Design review of a nanobody against a molybdopterin synthase sulfur carrier subunit

The starting design was a 121-residue nanobody that set its three CDRs and part of its framework against the molybdopterin synthase sulfur carrier subunit from Planctomycetota. All structures and shifts in binding described here were computed, not measured.

Target: MSVSVLLFARASDLAGTSSTELEFDENPTVAEFKLALTQQFPQLEVLSKQLLVAVNNNYVQDGDAIPDNAEVACFPPVSGG

Starting design: QVQLQESGGGLVQPGGSLRLSCAASGFTDYDVLESWVRQAPGKGLEVVSDIDVEDGRAYYADSVRGRFTISRDNAKNTLYLQMNSLKPEDTAVYYCAKMVITRGGPYKYYRGPGTQVTVSS

Modelled complex:
Amino acid sequence: MSVSVLLFARASDLAGTSSTELEFDENPTVAEFKLALTQQFPQLEVLSKQLLVAVNNNYVQDGDAIPDNAEVACFPPVSGG
Amino acid sequence: QVQLQESGGGLVQPGGSLRLSCAASGFTDYDVLESWVRQAPGKGLEVVSDIDVEDGRAYYADSVRGRFTISRDNAKNTLYLQMNSLKPEDTAVYYCAKMVITRGGPYKYYRGPGTQVTVSS
Repeated sequence: MSVSVLLFARASDLAGTSSTELEFDENPTVAEFKLALTQQFPQLEVLSKQLLVAVNNNYVQDGDAIPDNAEVACFPPVSGG
Repeated sequence: QVQLQESGGGLVQPGGSLRLSCAASGFTDYDVLESWVRQAPGKGLEVVSDIDVEDGRAYYADSVRGRFTISRDNAKNTLYLQMNSLKPEDTAVYYCAKMVITRGGPYKYYRGPGTQVTVSS
């Protein structure tokens, strides 16, 4: 299955792209997704645990599964809040 | 309750300009990042530009850097994208997006319904 990924702000600067696709044999957990993402874009390792992940507009925990056809948005930690 | 509404799209010739607007209403949470995201025909979503609300720093995809300018009007609670030197490759549905921090601490991400931009000779 394919996961479409949007990379925002500093995450896109570090990765060198604002979008990508990752392929998985089965629905990954968020933790598995983050690992695969940082393996493809090692520059994102500086954000690793601080990377904010939203799946279909909902924030998720590392153990949650990413469903088929999900839109995954990755945000760096932002200065507000 | 919360709403994002894009406007300003349309048909324009290559080399032309458009300004997109995104009006936000109903948001009571703390606004941290605002963005434009686009989807070209037959392609996936792409983040075009971001603005960090606190420090005003703008980010641009390489494909639009130097041609597009993101800005906000705080008084109107409106996000803009000035698009200059438009190319056929810029043809897409353009969505505005907003990231907020909720009162309890989690972040939320919202995306509007989009506005069509078509660049064609």

With each chain numbered sequentially, binder Leu33, Ser35, Val37, Val47, Asp50 and Tyr109 surrounded target Phe8. CDR3 covered target Leu52, Phe75 and Val78, and framework Arg111 formed a salt bridge with target Glu71. Each mutant of the binder was compared with the template, the best design up to that point.

The first change, D52E, lengthened a CDR2 aspartate that had no lasting contact with the target. In its presence, predicted binding appeared enhanced, and the mutant became the template. The glutamate found no stable partner either, so the contacts did not explain the gain.

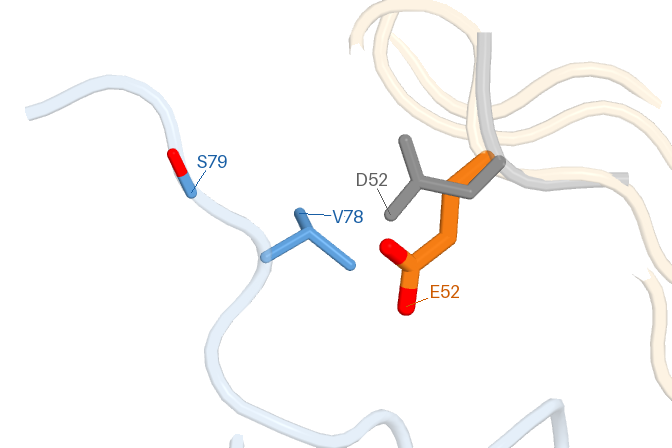
D52E, with the old side chain gray, the new one orange and target Val78 and Ser79 blue. The close-ups each come from a single predicted structure, whose polar contacts are dashed; the description keeps to bonds found in a majority of the models.

E54D shortened a CDR2 glutamate that grazed target Ser79 and Gly80. Against the template, it was predicted to be equivalent and was not kept. The aspartate still brushed Ser79, suggesting that length mattered little at this edge.

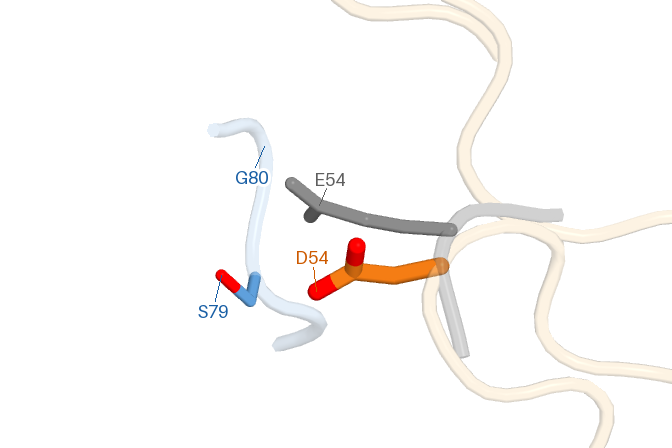
E54D beside target Ser79 and Gly80.

L33I+S35F+Y109S altered three neighbors of target Phe8. In CDR1, Leu33 also touched target Ala9 and Phe75, while CDR3 Tyr109 reached target Asn57 and Phe75. Predicted binding afterward was far weaker, and the binder could not be placed reliably. Crowding at 35 or a lost ring at 109 could have been responsible, but neither was isolated here.

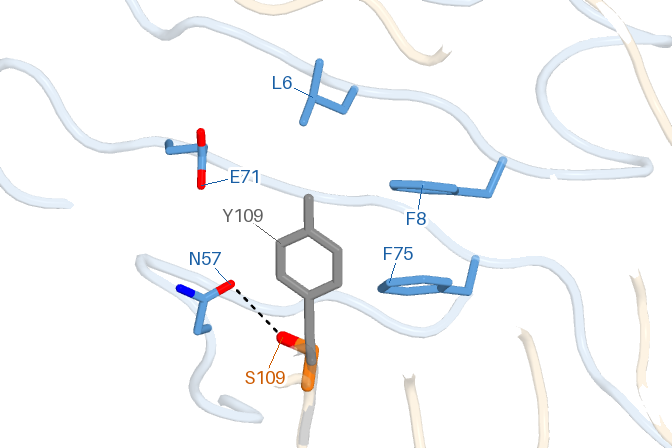
Y109S with target Leu6, Phe8, Asn57, Glu71 and Phe75.

L33Y put a ring in place of the leucine touching target Phe8, Ala9 and Phe75. In this model, it left the binder no better or worse at binding. The tyrosine kept Ala9 and hydrogen-bonded to the backbone of target Pro76, perhaps offsetting its loss of both phenylalanines.

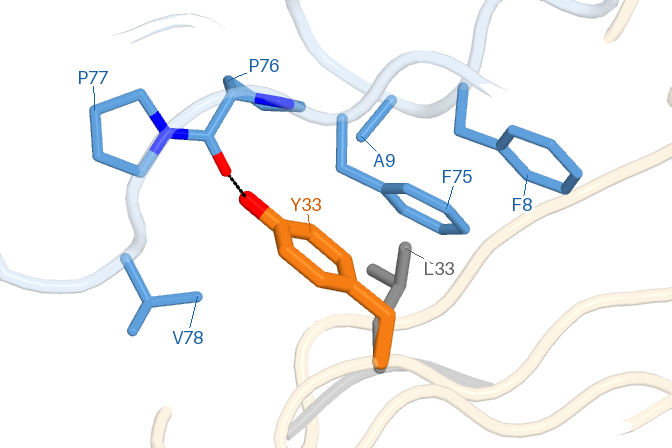
L33Y with target Phe8, Ala9, Phe75 and Pro76.

L33I swapped the same leucine for its beta-branched isomer. Afterward, the computed affinity was about the same, and Leu33 stayed. The isoleucine touched only target Pro76, so this position seemed tolerant of different hydrophobic shapes.

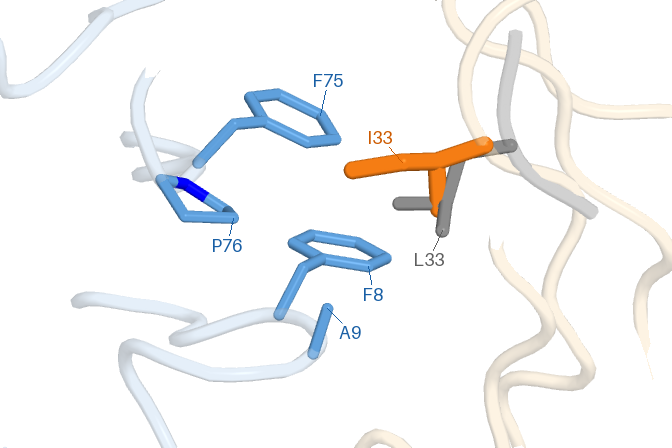
L33I with target Phe8, Ala9, Phe75 and Pro76.

Y59V shrank the binder's CDR2 tyrosine, which lay against target Ala9 and the helical Arg10 and Asp13. With valine present, modelled binding appeared diminished. It kept Ala9 and Asp13 but lost Arg10, probably for lack of reach, and a new salt bridge from binder Arg57 to Asp13 did not compensate.

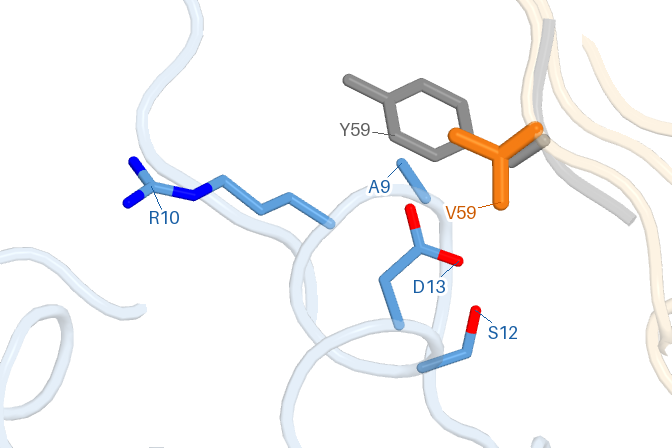
Y59V with target Ala9, Arg10 and Asp13.

M99L replaced a CDR3 methionine then resting on target Phe75 and Val78. Compared with the template, predicted binding was equivalent, and methionine stayed. Leucine held Phe75 but lost Val78, while binder Tyr30 picked up target Gly81, apparently an even trade.

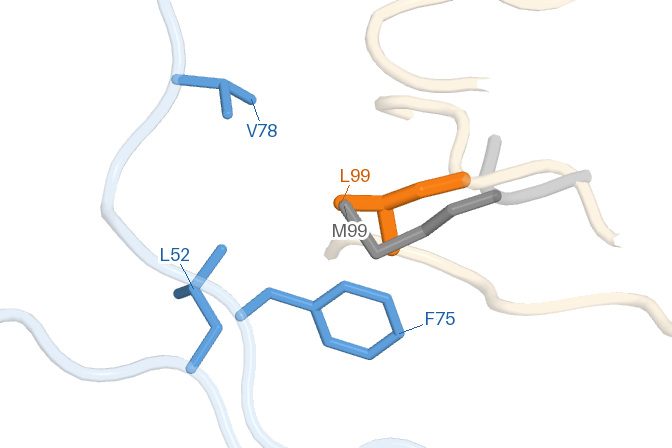
M99L with target Leu52, Phe75 and Val78.

Y107V trimmed a CDR3 tyrosine whose only partner was target Leu52. Binding after the change was predicted to be stronger, making this the template. Valine touched target Leu52, Val53, Ala54 and Phe75, and binder Met99 gained target Phe8, although binder Tyr59 and Tyr109 lost some contacts. A compact nonpolar side chain probably settled more closely onto these hydrophobic strands.

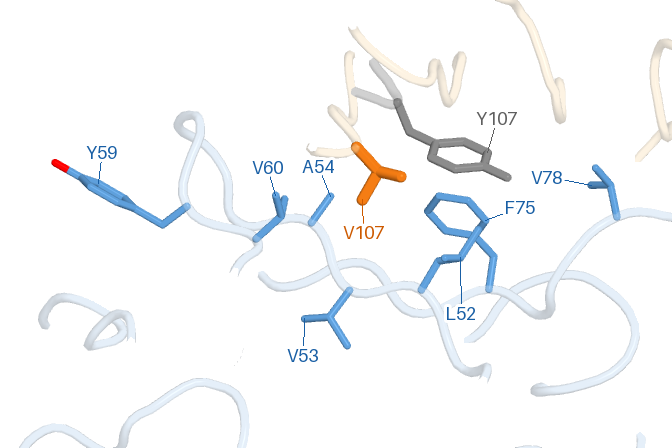
Y107V with target Leu52, Val53, Ala54 and Phe75.

Y109H replaced the tyrosine that now touched target Phe8 and Ala73 and hydrogen-bonded to target Glu71. In the model, it left the binder worse at binding. Histidine met only target Phe75, and binder Leu45 lost a backbone hydrogen bond to target Ser19. The smaller ring likely could not span from Phe8 to Glu71.

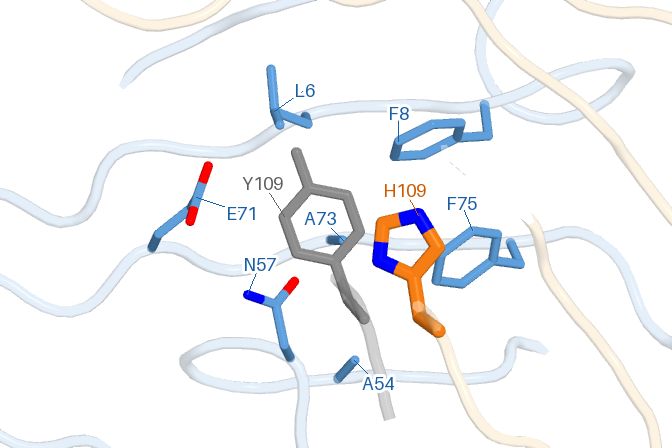
Y109H with target Phe8, Glu71, Ala73 and Phe75.

S35Y enlarged the CDR1 serine lying against target Phe8. After it, the predicted affinity was far lower, and no dependable binding arrangement emerged. Together with the earlier mutant containing S35F, this suggested that a ring here took the space Phe8 needed.

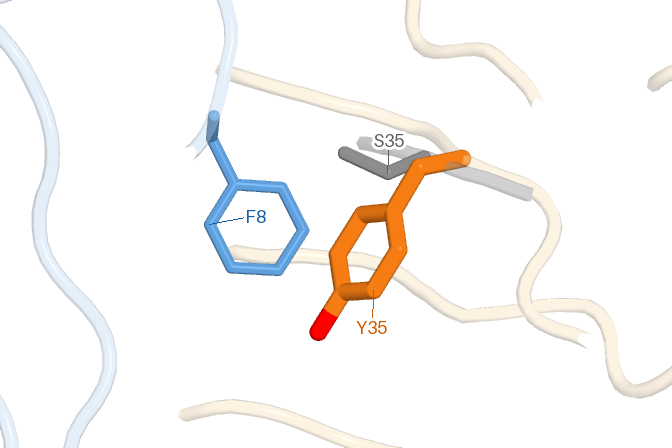
S35Y beside target Phe8.

S35D gave that same neighbor of Phe8 a negative charge. In its presence, computed binding appeared diminished. Aspartate still touched Phe8, but binder Met99 no longer did, and framework contacts with target Ser18 and Ser19 were lost as others formed. Burying a carboxylate against a nonpolar ring was probably costly.

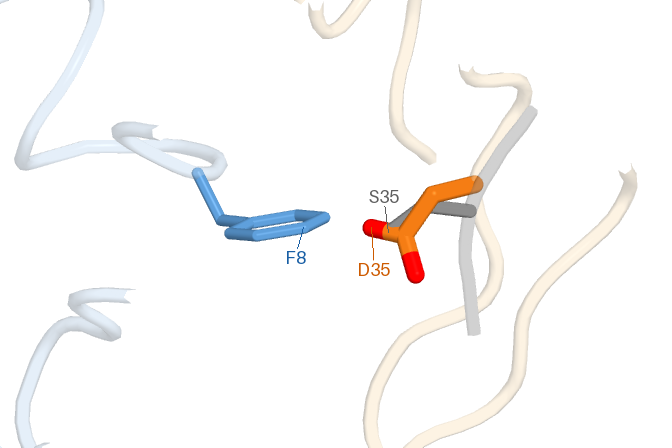
S35D beside target Phe8.

V32L+P106Y+V107P changed a CDR1 valine touching target Val78, a CDR3 proline skimming target Val60, and the valine on target Leu52, Val53, Ala54 and Phe75. Against the template, predicted binding was stronger, and all three were carried forward. Leu32 added target Phe75, which binder Leu33 released, and Pro107 kept Leu52 and Phe75. Tyr106 lay against target Tyr59 and hydrogen-bonded to target Gln61. The wider footprint may have helped, but no single change could be credited.

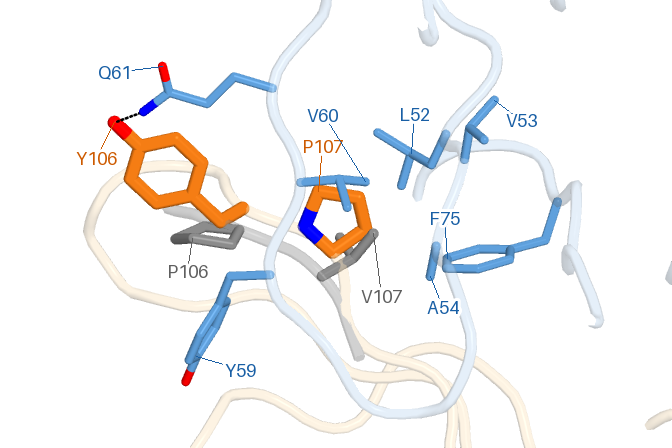
V107P and P106Y with target Leu52, Tyr59, Gln61 and Phe75.

In Y30I+E54F+M99I, the old CDR1 tyrosine had grazed target Val78, the glutamate had brushed target Val78 and Ser79, and the methionine had touched target Phe8 and Phe75. As modelled, the set left the binder worse at binding. Ile30 had no lasting contact, Phe54 lay against target Ser79 and Gly80, and Ile99 kept both phenylalanines. These contacts pointed to no clear cause.

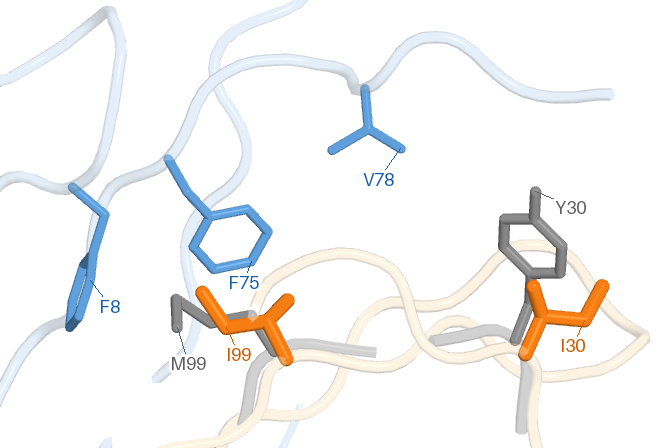
M99I and Y30I with target Phe8, Phe75 and Val78.

Y109L removed the ring that touched target Phe8 and Ala73, along with its hydrogen bond to target Glu71. Afterward, the expected affinity was far lower. Leucine lost all three partners and met only target Asn57, keeping an existing hydrogen bond between their backbones. As with histidine, the site seemed to need tyrosine's long ring and hydroxyl.

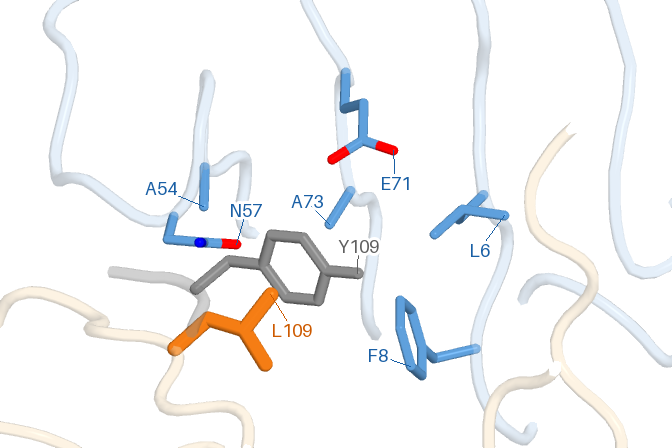
Y109L with target Phe8, Asn57, Glu71 and Ala73.

K108M took the charge from a CDR3 lysine lying along target Tyr59. With this change present, predicted binding appeared unaffected, and lysine stayed. Methionine kept that contact and added target Asn58, while binder Tyr110 lost target Asn57. The long nonpolar stem may have mattered more than the charge.

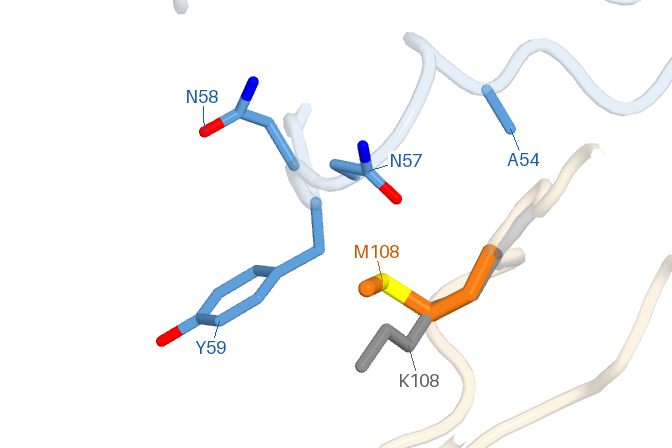
K108M with target Asn57, Asn58 and Tyr59.

M99L was then made on the newer template, where the methionine touched target Phe8 and Phe75. Binding after it was predicted to be stronger, and the change was kept. Leucine held both rings, while binder Tyr106, Pro107 and Lys108 gained target Val60, Val53 and Asn57, respectively. Since the same change had been neutral earlier, its value probably depended on the remodelled CDR3 around it.

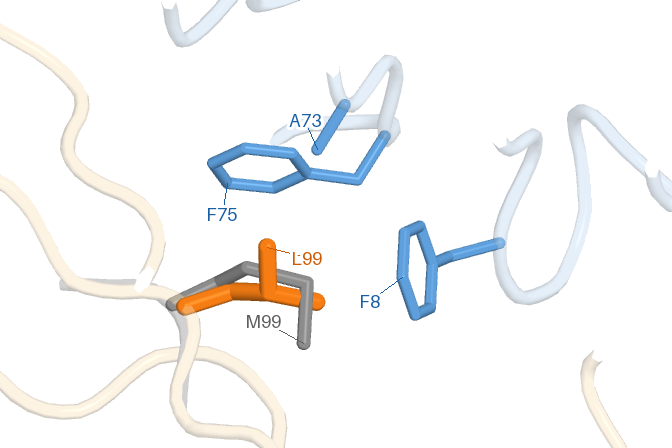
M99L with target Phe8, Ala73 and Phe75.

L99R put a charged side chain where leucine met target Phe8 and Phe75. In this model, it left the binder far worse at binding. Arginine kept Phe75 and hydrogen-bonded to target Tyr59 and the backbone of target Pro76, but it left Phe8 and the binder shifted. Reaching polar partners likely came at the expense of the hydrophobic center.

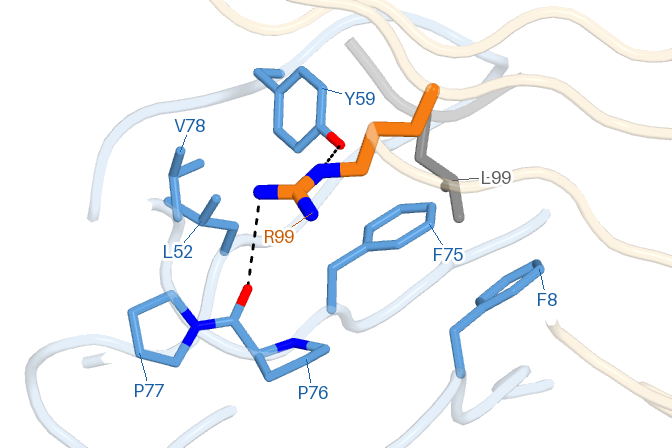
L99R with target Phe8, Tyr59, Phe75 and Pro76.

K108Q replaced the lysine that now touched target Asn57 and Tyr59 and hydrogen-bonded to the latter. After it, the predicted affinity was far lower. Glutamine bonded to the backbone of Asn57 but left the tyrosine, and binder Leu99, Thr102 and Tyr106 lost target Phe8, Tyr59 and Val60, respectively. Since methionine had been tolerated on an earlier template, losing a long side chain along that ring seemed a likelier cause than losing the charge alone.

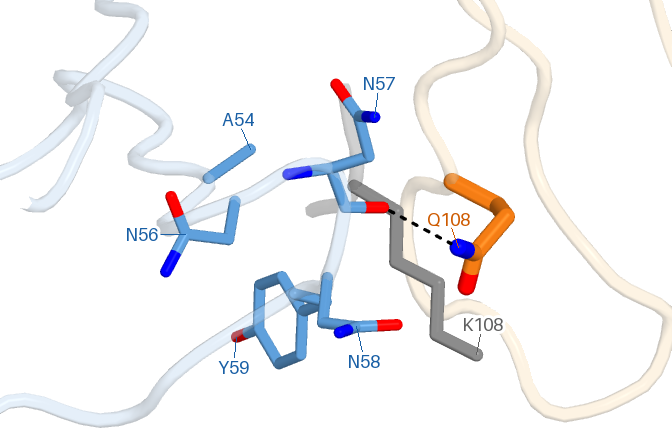
K108Q with target Asn56, Asn57, Asn58 and Tyr59.

The best design overall was V32L+D52E+M99L+P106Y+Y107P. It had a confidently modelled interface and was predicted to bind far better than the starting design.

Final design: QVQLQESGGGLVQPGGSLRLSCAASGFTDYDLLESWVRQAPGKGLEVVSDIEVEDGRAYYADSVRGRFTISRDNAKNTLYLQMNSLKPEDTAVYYCAKLVITRGGYPKYYRGPGTQVTVSS

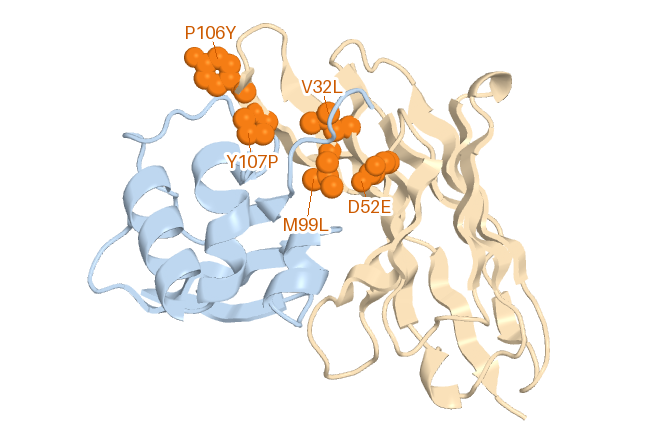
The final complex, with the target pale blue, the binder pale orange and side chains that differ from the start as orange spheres.

The predictions favored a binder that enclosed target Phe8 and covered the hydrophobic surface around target Phe75. Around Phe8, that meant a small, uncharged Ser35, the unvaried Val37, Val47 and Asp50, a nonpolar Leu99 touching both phenylalanines, and Tyr109 reaching target Glu71. They favored a compact valine or proline at binder position 107, with proline tested only alongside Leu32 and Tyr106. They also favored a long lysine or methionine at 108 against target Tyr59, the binder's own Tyr59 against the target helix, and, for unclear reasons, glutamate at binder position 52. Binder position 33 accepted other hydrophobic residues, and 54 a shorter acid. The changes to avoid were bulk or negative charge at 35, arginine at 99, glutamine at 108, and smaller replacements for the binder's tyrosines at 59 and 109.